Student: How does this starting minibinder sit on its target, the C-terminal domain of a Streptomyces TetR/AcrR family regulator?

Target: MNTVLWHIRTKDRLLGLMADSVLGEVDLEDLPGDWREQAAELLRRLRQAMLGHRDGALLVAGTFPVEPNTPAFSERLVTLLFEGCPTRKSAAWTSWSLFCFTLGLVQEEQATPAEFHDRLRETLDEQHFPGRQSVLEDYVSIDYGERFDFGIEQILHSAPATKPRPQTAK

Binder: MNEKILKRGMKFLRKNLGAAKYSDKQLRYLVEIAMRIFEREFGGEPDDEEDIEILLQILEAMVKVLDDDDDDDDEDDDD

A model of the two together, with the target as the first chain:
């Protein structure tokens, strides 16, 4: 009996179970539109699940290599990508790109201290970095929702050459 | 049934966490996680007061793990 409580109390074990529960909140049903829209909505639901927890992205990232292949989420996502990706390798690696981008952006949103943007602006005032300076307003944007939508769309549109079935005229 | 235990767990968390740091939705998540851990380890839902006390111990461990992650430990690890 006492070993059961000790087993549950290990940091890695608890973190893994907590991360799995965050992924378990993602509703995998009723995804609208075509495969791109469905994949984007699935990742949007993952983003919302992590944002619902104080450090949800850090929690999920810290345990993901150990616990999940959260089989239900991963299966749903990779299966959607079969419709748009020409190979199984492309579908698998696109799913990882979507997942890692989502984790990284939510983690930035949840972990960035208030003064970080001011420090970033200071580095953009140096004349050695004219490229960064030329995009200053967009570079320091804190509209994480818009950045999320942009990044997901970029990844889904950059999927390797696909041959969607042509629509038949009726 | 689950709602009664969920309410007990959330009350415990409000008392032991800064209530201003966590929304009710976030506290519900933590209690649901603890109940899932209990079910996995003991084969059923928490039912009696002994089970609820175990659930509260799981919740206390989760709080401690979350507080450790909030401490940006110094790089002064002597690994």
């Amino acid at each position: 009996m006492n070993t059961v409580l000790w087993h549950i109390r290990t940091k890695d074990r608890l973190l893994g179970l907590m991360a799995d529960s965050v992924l378990g909140e993602v509703d995998l049903e009723d995804l609208p539109g075509d495969w791109r829209e469905q994949a984007a909505e699935l990742l949007r639901r993952l983003r919302q699940a992590m944002l619902g927890h104080r450090d949800g992205a850090l929690l999920v990232a810290g345990t993901f290599p150990v616990e999940p292949n959260t089989p239900a989420f991963s299966e749903r996502l990779v299966t959607l990508l079969f419709e748009g990706c020409p190979t199984r390798k492309s579908a698998a690696w696109t799913s990882w790109s979507l997942f890692c981008f989502t984790l990284g952006l939510v983690q930035e949103e949840q972990a960035t201290p208030a003064e970080f943007h001011d420090r970033l602006r200071e580095t953009l005032d140096e004349q050695h970095f004219p490229g960064r300076q030329s995009v200053l307003e967009d570079y320091v944007s804190i509209d994480y929702g818009e950045r999320f939508d942009f990044g997901i769309e970029q990844i889904l549109h950059s999927a390797p050459a696909t041959k969607p079935r042509p629509q038949t005229a009726k | 049934m689950n709602e009664k235990i969920l309410k007990r767990g959330m009350k415990f968390l409000r008392k032991n966490l800064g209530a201003a740091k966590y929304s009710d939705k976030q506290l519900r998540y933590l209690v649901e996680i603890a109940m899932r851990i209990f079910e996995r380890e003991f084969g059923g839902e928490p039912d009696d007061e002994e089970d609820i006390e175990i659930l509260l111990q799981i919740l206390e461990a989760m709080v401690k793990v979350l507080d450790d992650d909030d401490d940006d430990d110094d790089e002064d690890d002597d690994d």

Tutor: Mainly through its second and third helices. Binder Ile33, Ile37, Met62, Val65 and Leu66 cover a largely hydrophobic patch around target Leu14, Leu17 and Met18. Binder Tyr29 and Arg36 hydrogen-bond to target Glu25 and Ser21, respectively, and binder Glu41 forms a salt bridge with target Arg13. All structures and binding effects here are computed, not measured.

Student: I'll compare each step with the working design, the best so far. Binder mutations Tyr22→Phe and Ile33→Leu: keep or toss?

Tutor: Toss; predicted binding worsens. Tyr22 rests on target Arg54, and Ile33 on target Met18 and Ser21. The variant has no reliable placement, so it is unclear whether the lost hydroxyl or the shifted branch matters.

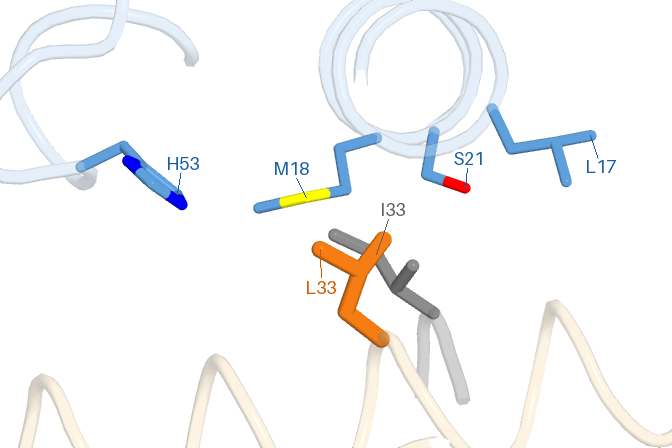
Ile33→Leu near target Met18 and Ser21, with the old side chain gray, the new one orange and target residues blue. The close-ups each come from a single predicted structure, whose polar contacts are dashed; the description keeps to bonds found in a majority of the models.

Student: Is Gln26→Ala with Ile33→Ala predicted to strengthen or weaken binding?

Tutor: To weaken it, leaving the pose uncertain. Gln26 only grazes target Arg54, so shrinking Ile33, which covers target Met18, is the likelier cost.

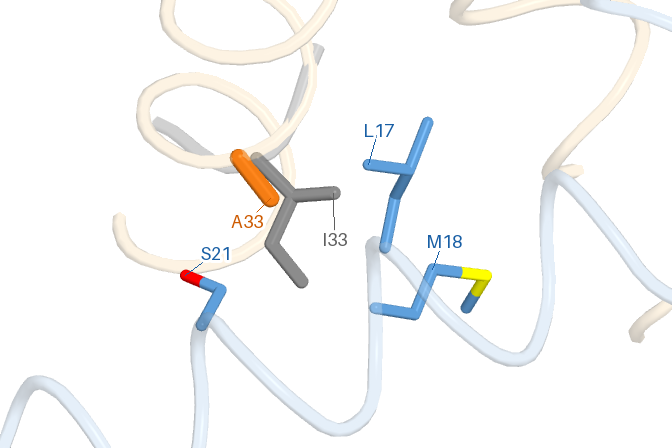
Ile33→Ala, overlaid on the earlier pose, near target Leu17, Met18 and Ser21.

Student: Tell me if Arg40→Lys with Phe42→Met compromises binding.

Tutor: No, predicted binding is intact. Lysine stays positive and brushes target Leu17 as arginine does, while methionine replaces the ring against target Val4. With no clear gain, neither is carried forward.

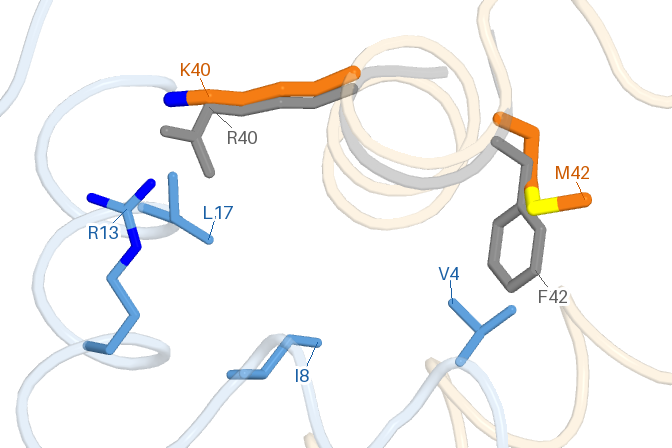
Arg40→Lys and Phe42→Met near target Val4 and Leu17.

Student: Would you keep Lys21→Trp with Leu30→Ile, or drop it?

Tutor: Drop it; modelled binding suffers. Loop residue Lys21 and second-helix Leu30 only skim target Arg54 and His53, respectively. Those light contacts don't explain why the variant finds no dependable pose.

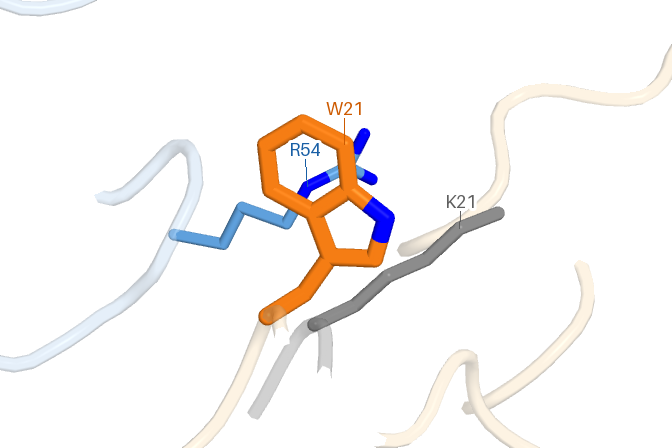
Lys21→Trp, overlaid on the earlier pose, beside target Arg54.

Student: How do Lys21→Thr and Ile37→Val alter the interaction?

Tutor: The predicted interaction is diminished, and the placement is unsure. Ile37 leans on target Leu17, and valine, one carbon smaller, may fill that space less well. The loop mutation could also contribute.

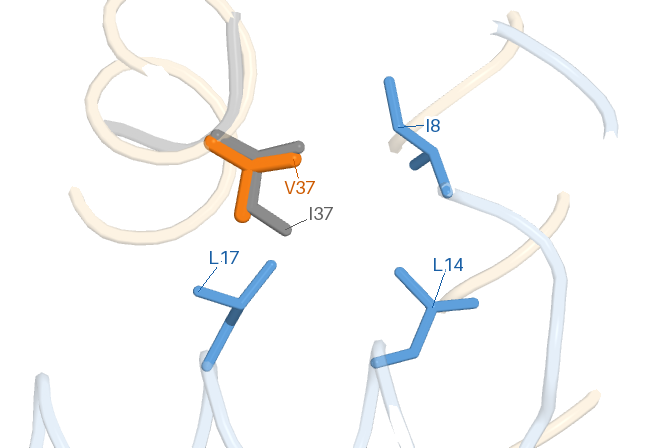
Ile37→Val, overlaid on the earlier pose, near target Ile8, Leu14 and Leu17.

Student: Gln26→Ile and Leu30→Arg: keep or toss?

Tutor: Toss; computed binding worsens, with no trustworthy pose. Both original residues are marginal contacts. Arginine might sit poorly near target His53 and the positive Arg54, or disturb the binder's own packing.

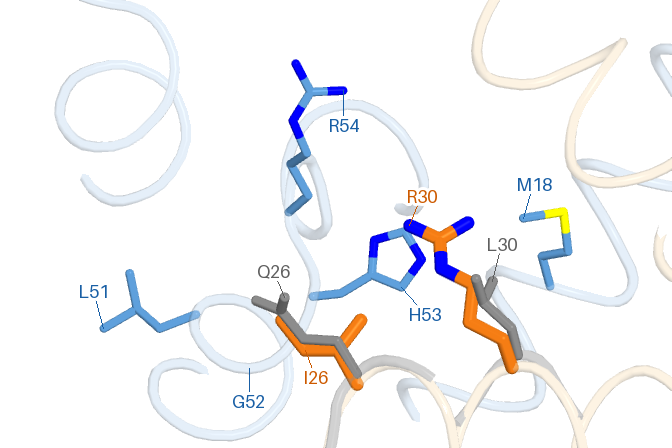
Gln26→Ile and Leu30→Arg, overlaid on the earlier pose, near target His53 and Arg54.

Student: Should Glu41→Gln with Met62→Tyr strengthen or weaken binding?

Tutor: It is predicted to weaken it, and the docking becomes doubtful. Glutamine lacks the charge that pairs with target Arg13, while a rigid tyrosine may not fit where Met62, on the third helix, meets target Leu14 and Met18. Either could matter.

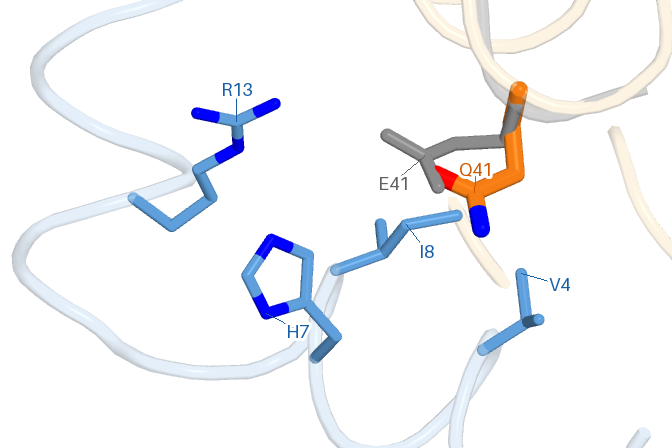
Glu41→Gln, overlaid on the earlier pose, near target Val4, Ile8 and Arg13.

Student: Does Gln26→Tyr with Glu41→Trp compromise binding?

Tutor: Yes, in the prediction, and no clear pose emerges. Both add bulky rings. Tryptophan may crowd target Val4 and Ile8, where Glu41 lies, though its effect can't be separated from tyrosine's.

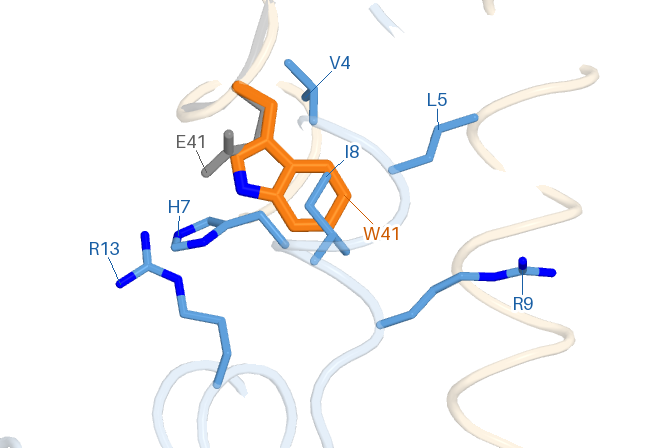
Glu41→Trp, overlaid on the earlier pose, near target Val4, Ile8 and Arg13.

Student: Keep or drop Tyr22→Asp with Leu66→Met?

Tutor: Either way; predicted binding hardly shifts. Aspartate trades ring packing on target Arg54 for a salt bridge, and methionine covers target Met18 as leucine does. Binder Gln57 also reaches target Val4. We stay with the starting design.

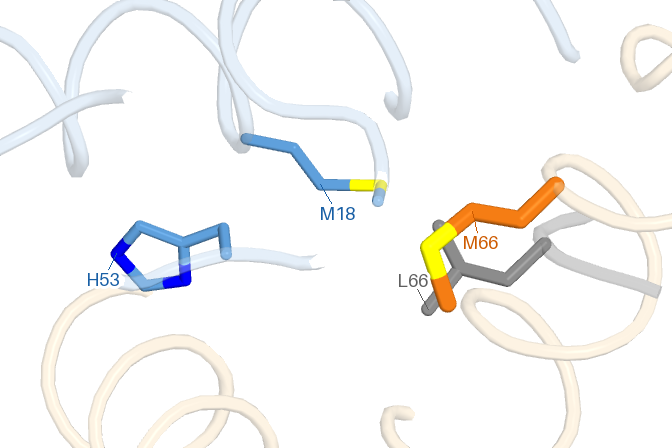
Leu66→Met near target Met18 and His53.

Student: What do Lys21→Gly and Ile33→Met do to the interaction?

Tutor: The predicted interaction is enhanced, so both enter the working design. Glycine gives up a faint contact with target Arg54. Methionine still touches target Met18 and Ser21, and its flexibility may improve the fit, though a freer loop could also help. Nearby, binder Glu41 gains target Leu17, Phe42 moves from target Val4 to His7, and Arg36 stops packing against target Ser21.

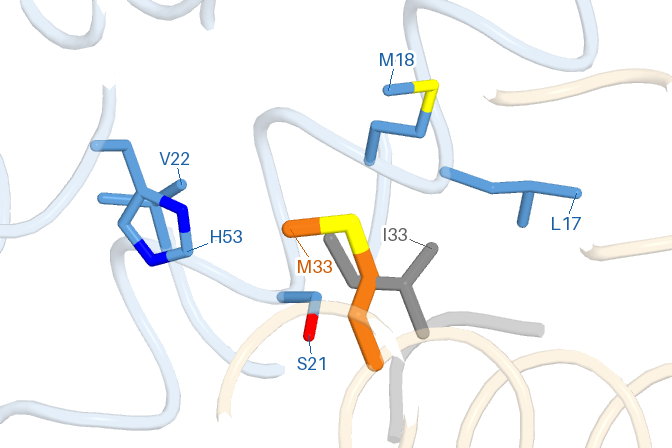
Ile33→Met near target Met18, Ser21 and His53.

Student: Tyr29→Ala and Phe42→Glu: keep or toss?

Tutor: Keep both; modelled binding improves. Tyr29 lies against target His53 in the working design, whereas alanine just grazes it and Gly52. Glu42 touches target Val4 instead of His7, and binder Glu41 loses target Leu17. Neither ring seems essential, but these contacts don't explain the gain.

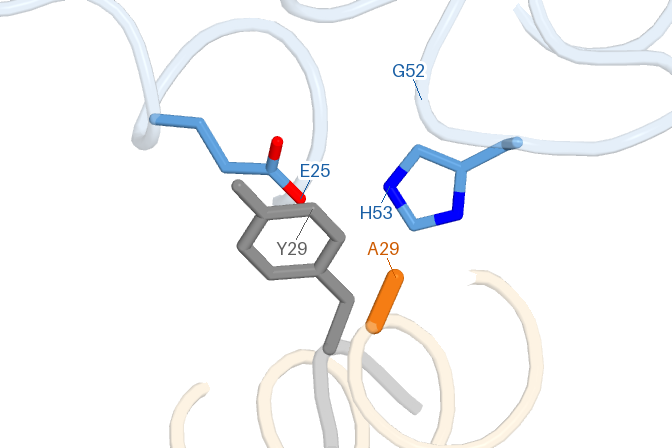
Tyr29→Ala near target Glu25, Gly52 and His53.

Student: Is Tyr22→Leu with Ile37→Pro expected to strengthen or weaken binding?

Tutor: To weaken it greatly, with no credible pose. Ile37 now covers target Leu17 and Met18, and proline, lacking a backbone amide hydrogen, probably distorts the helix there. Losing the ring on target Arg54 may add to the cost.

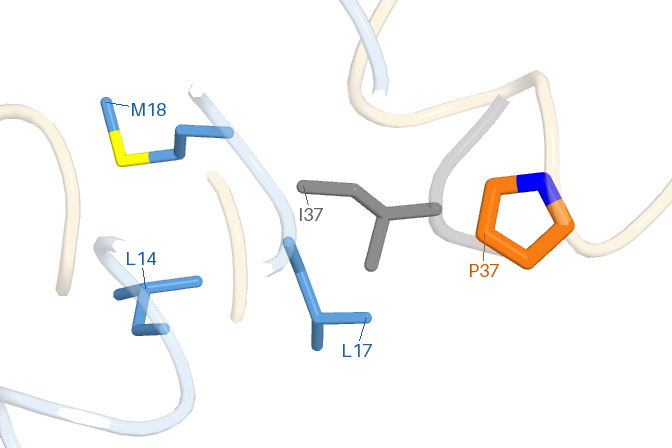
Ile37→Pro, overlaid on the earlier pose, near target Leu14, Leu17 and Met18.

Student: Tell me if Tyr22→Arg with Met33→Ile compromises binding.

Tutor: Yes, predicted binding is compromised. Arg22 still lies against target Arg54, but puts two positive charges together. Isoleucine keeps target Met18 and His53 and adds Ser21, yet binder Ile37 and Val65 both lose target Met18. Repulsion and poorer packing are both plausible causes.

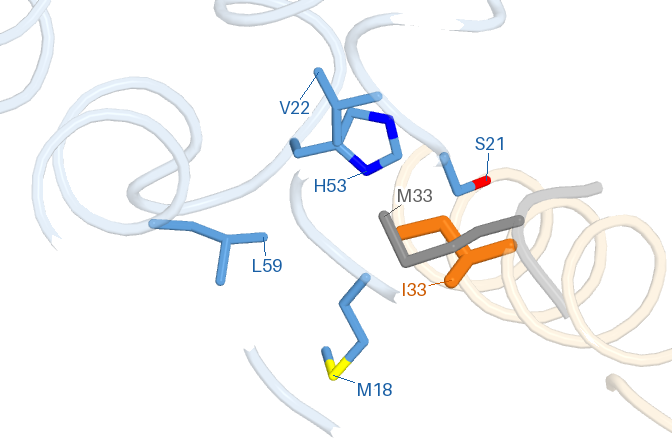
Met33→Ile near target Met18, Ser21 and His53.

Student: Would you keep or drop Ala29→Thr with Val65→Met?

Tutor: Drop it; computed binding suffers badly, even though threonine gains a hydrogen bond to the backbone of target Gly52. Met65 meets the same target residues as valine, Lys11, Leu14, Leu15 and Met18, but binder Leu66 loses target Met18. Perhaps the longer side chain props the helix away.

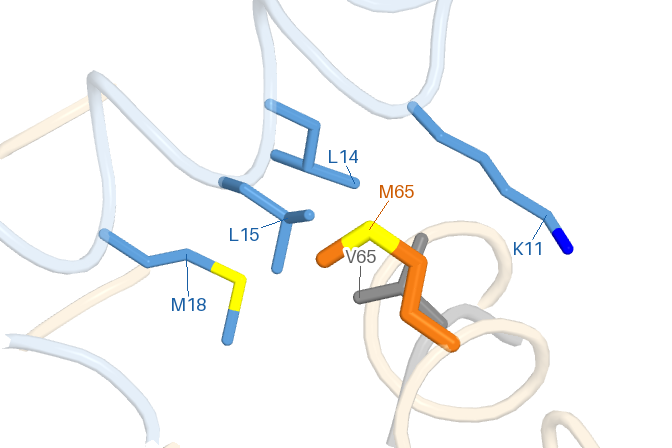
Val65→Met near target Lys11, Leu14, Leu15 and Met18.

Student: How do Arg36→Ile and Arg40→Glu alter the interaction?

Tutor: The predicted interaction is sharply diminished, and the pose is unresolved. Arg40 now touches target Leu17 and forms a salt bridge with target Asp20, while Arg36 skims target Glu25. Removing two positive charges and adding a negative one probably suits this acidic stretch poorly.

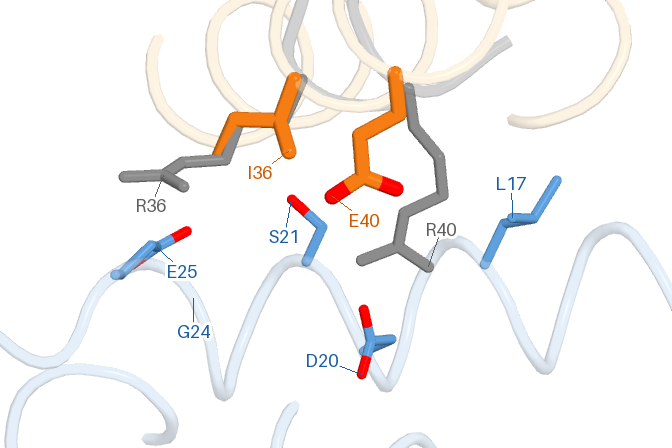
Arg36→Ile and Arg40→Glu, overlaid on the earlier pose, near target Asp20 and Glu25.

Student: Asn2→Ala and Glu41→Leu: keep or toss?

Tutor: Keep both; predicted binding improves. Binder position 2, on the first helix, has no lasting target contact either way, so leucine is the likelier contributor. It exchanges glutamate's contacts with target Ile8 and Arg13 for packing on Val4, His7 and Leu17, suggesting a moderately sized hydrophobic group suits this spot. Binder Arg36 settles against target Glu25, while Arg40 releases target Leu17 and Asp20.

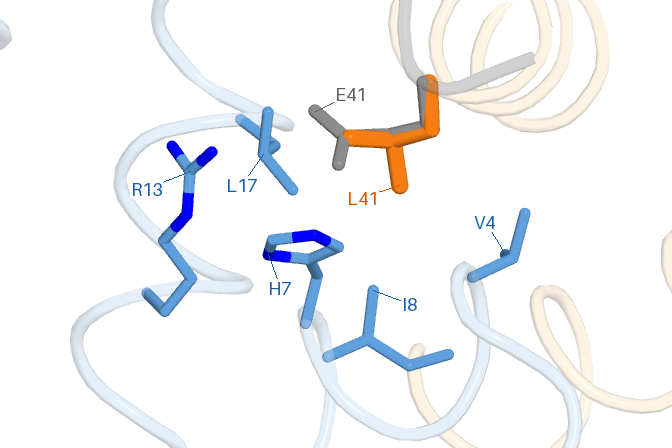
Glu41→Leu near target Val4, His7, Arg13 and Leu17.

Student: Which design comes out best overall?

Tutor: The one carrying Asn2→Ala, Lys21→Gly, Tyr29→Ala, Ile33→Met, Glu41→Leu and Phe42→Glu. It is predicted to bind far better than the start, with a confidently modelled interface.

Final binder: MAEKILKRGMKFLRKNLGAAGYSDKQLRALVEMAMRIFERLEGGEPDDEEDIEILLQILEAMVKVLDDDDDDDDEDDDD

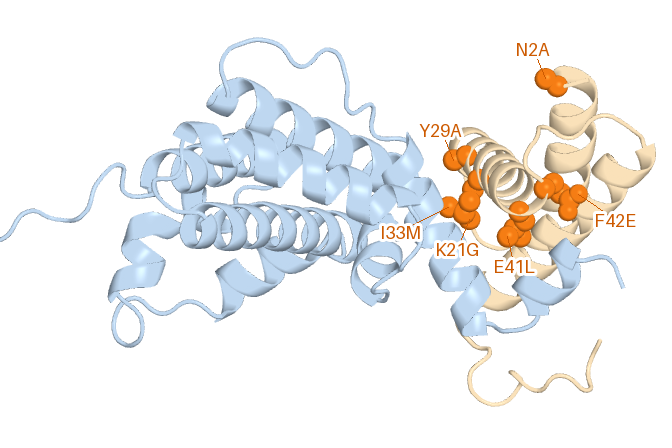
The final complex, with the target pale blue, the binder pale orange and changed side chains as orange spheres.

Student: So what does this target want?

Tutor: The predictions favor hydrophobic coverage of target Leu14, Leu17 and Met18 by binder Met33, Ile37, Met62, compact Val65 and Leu66. Binder Leu41, Ile54 and Ile58 extend that coverage around target Val4.

At the edges, they favor positive residues at binder positions 36 and 40: Arg36 ends up against target Glu25, hydrogen-bonding to the Gly24 backbone, and Arg40 pairs with target Glu67. Tyrosine or aspartate at binder position 22 appears to suit target Arg54, and position 29 can be small.

They argue against proline in the second helix, shrinking binder positions 33 or 37, extra bulk at 62 or 65, tryptophan at 41, and charges matching their target neighbors. Since every step changes two residues, each single-position preference remains an inference.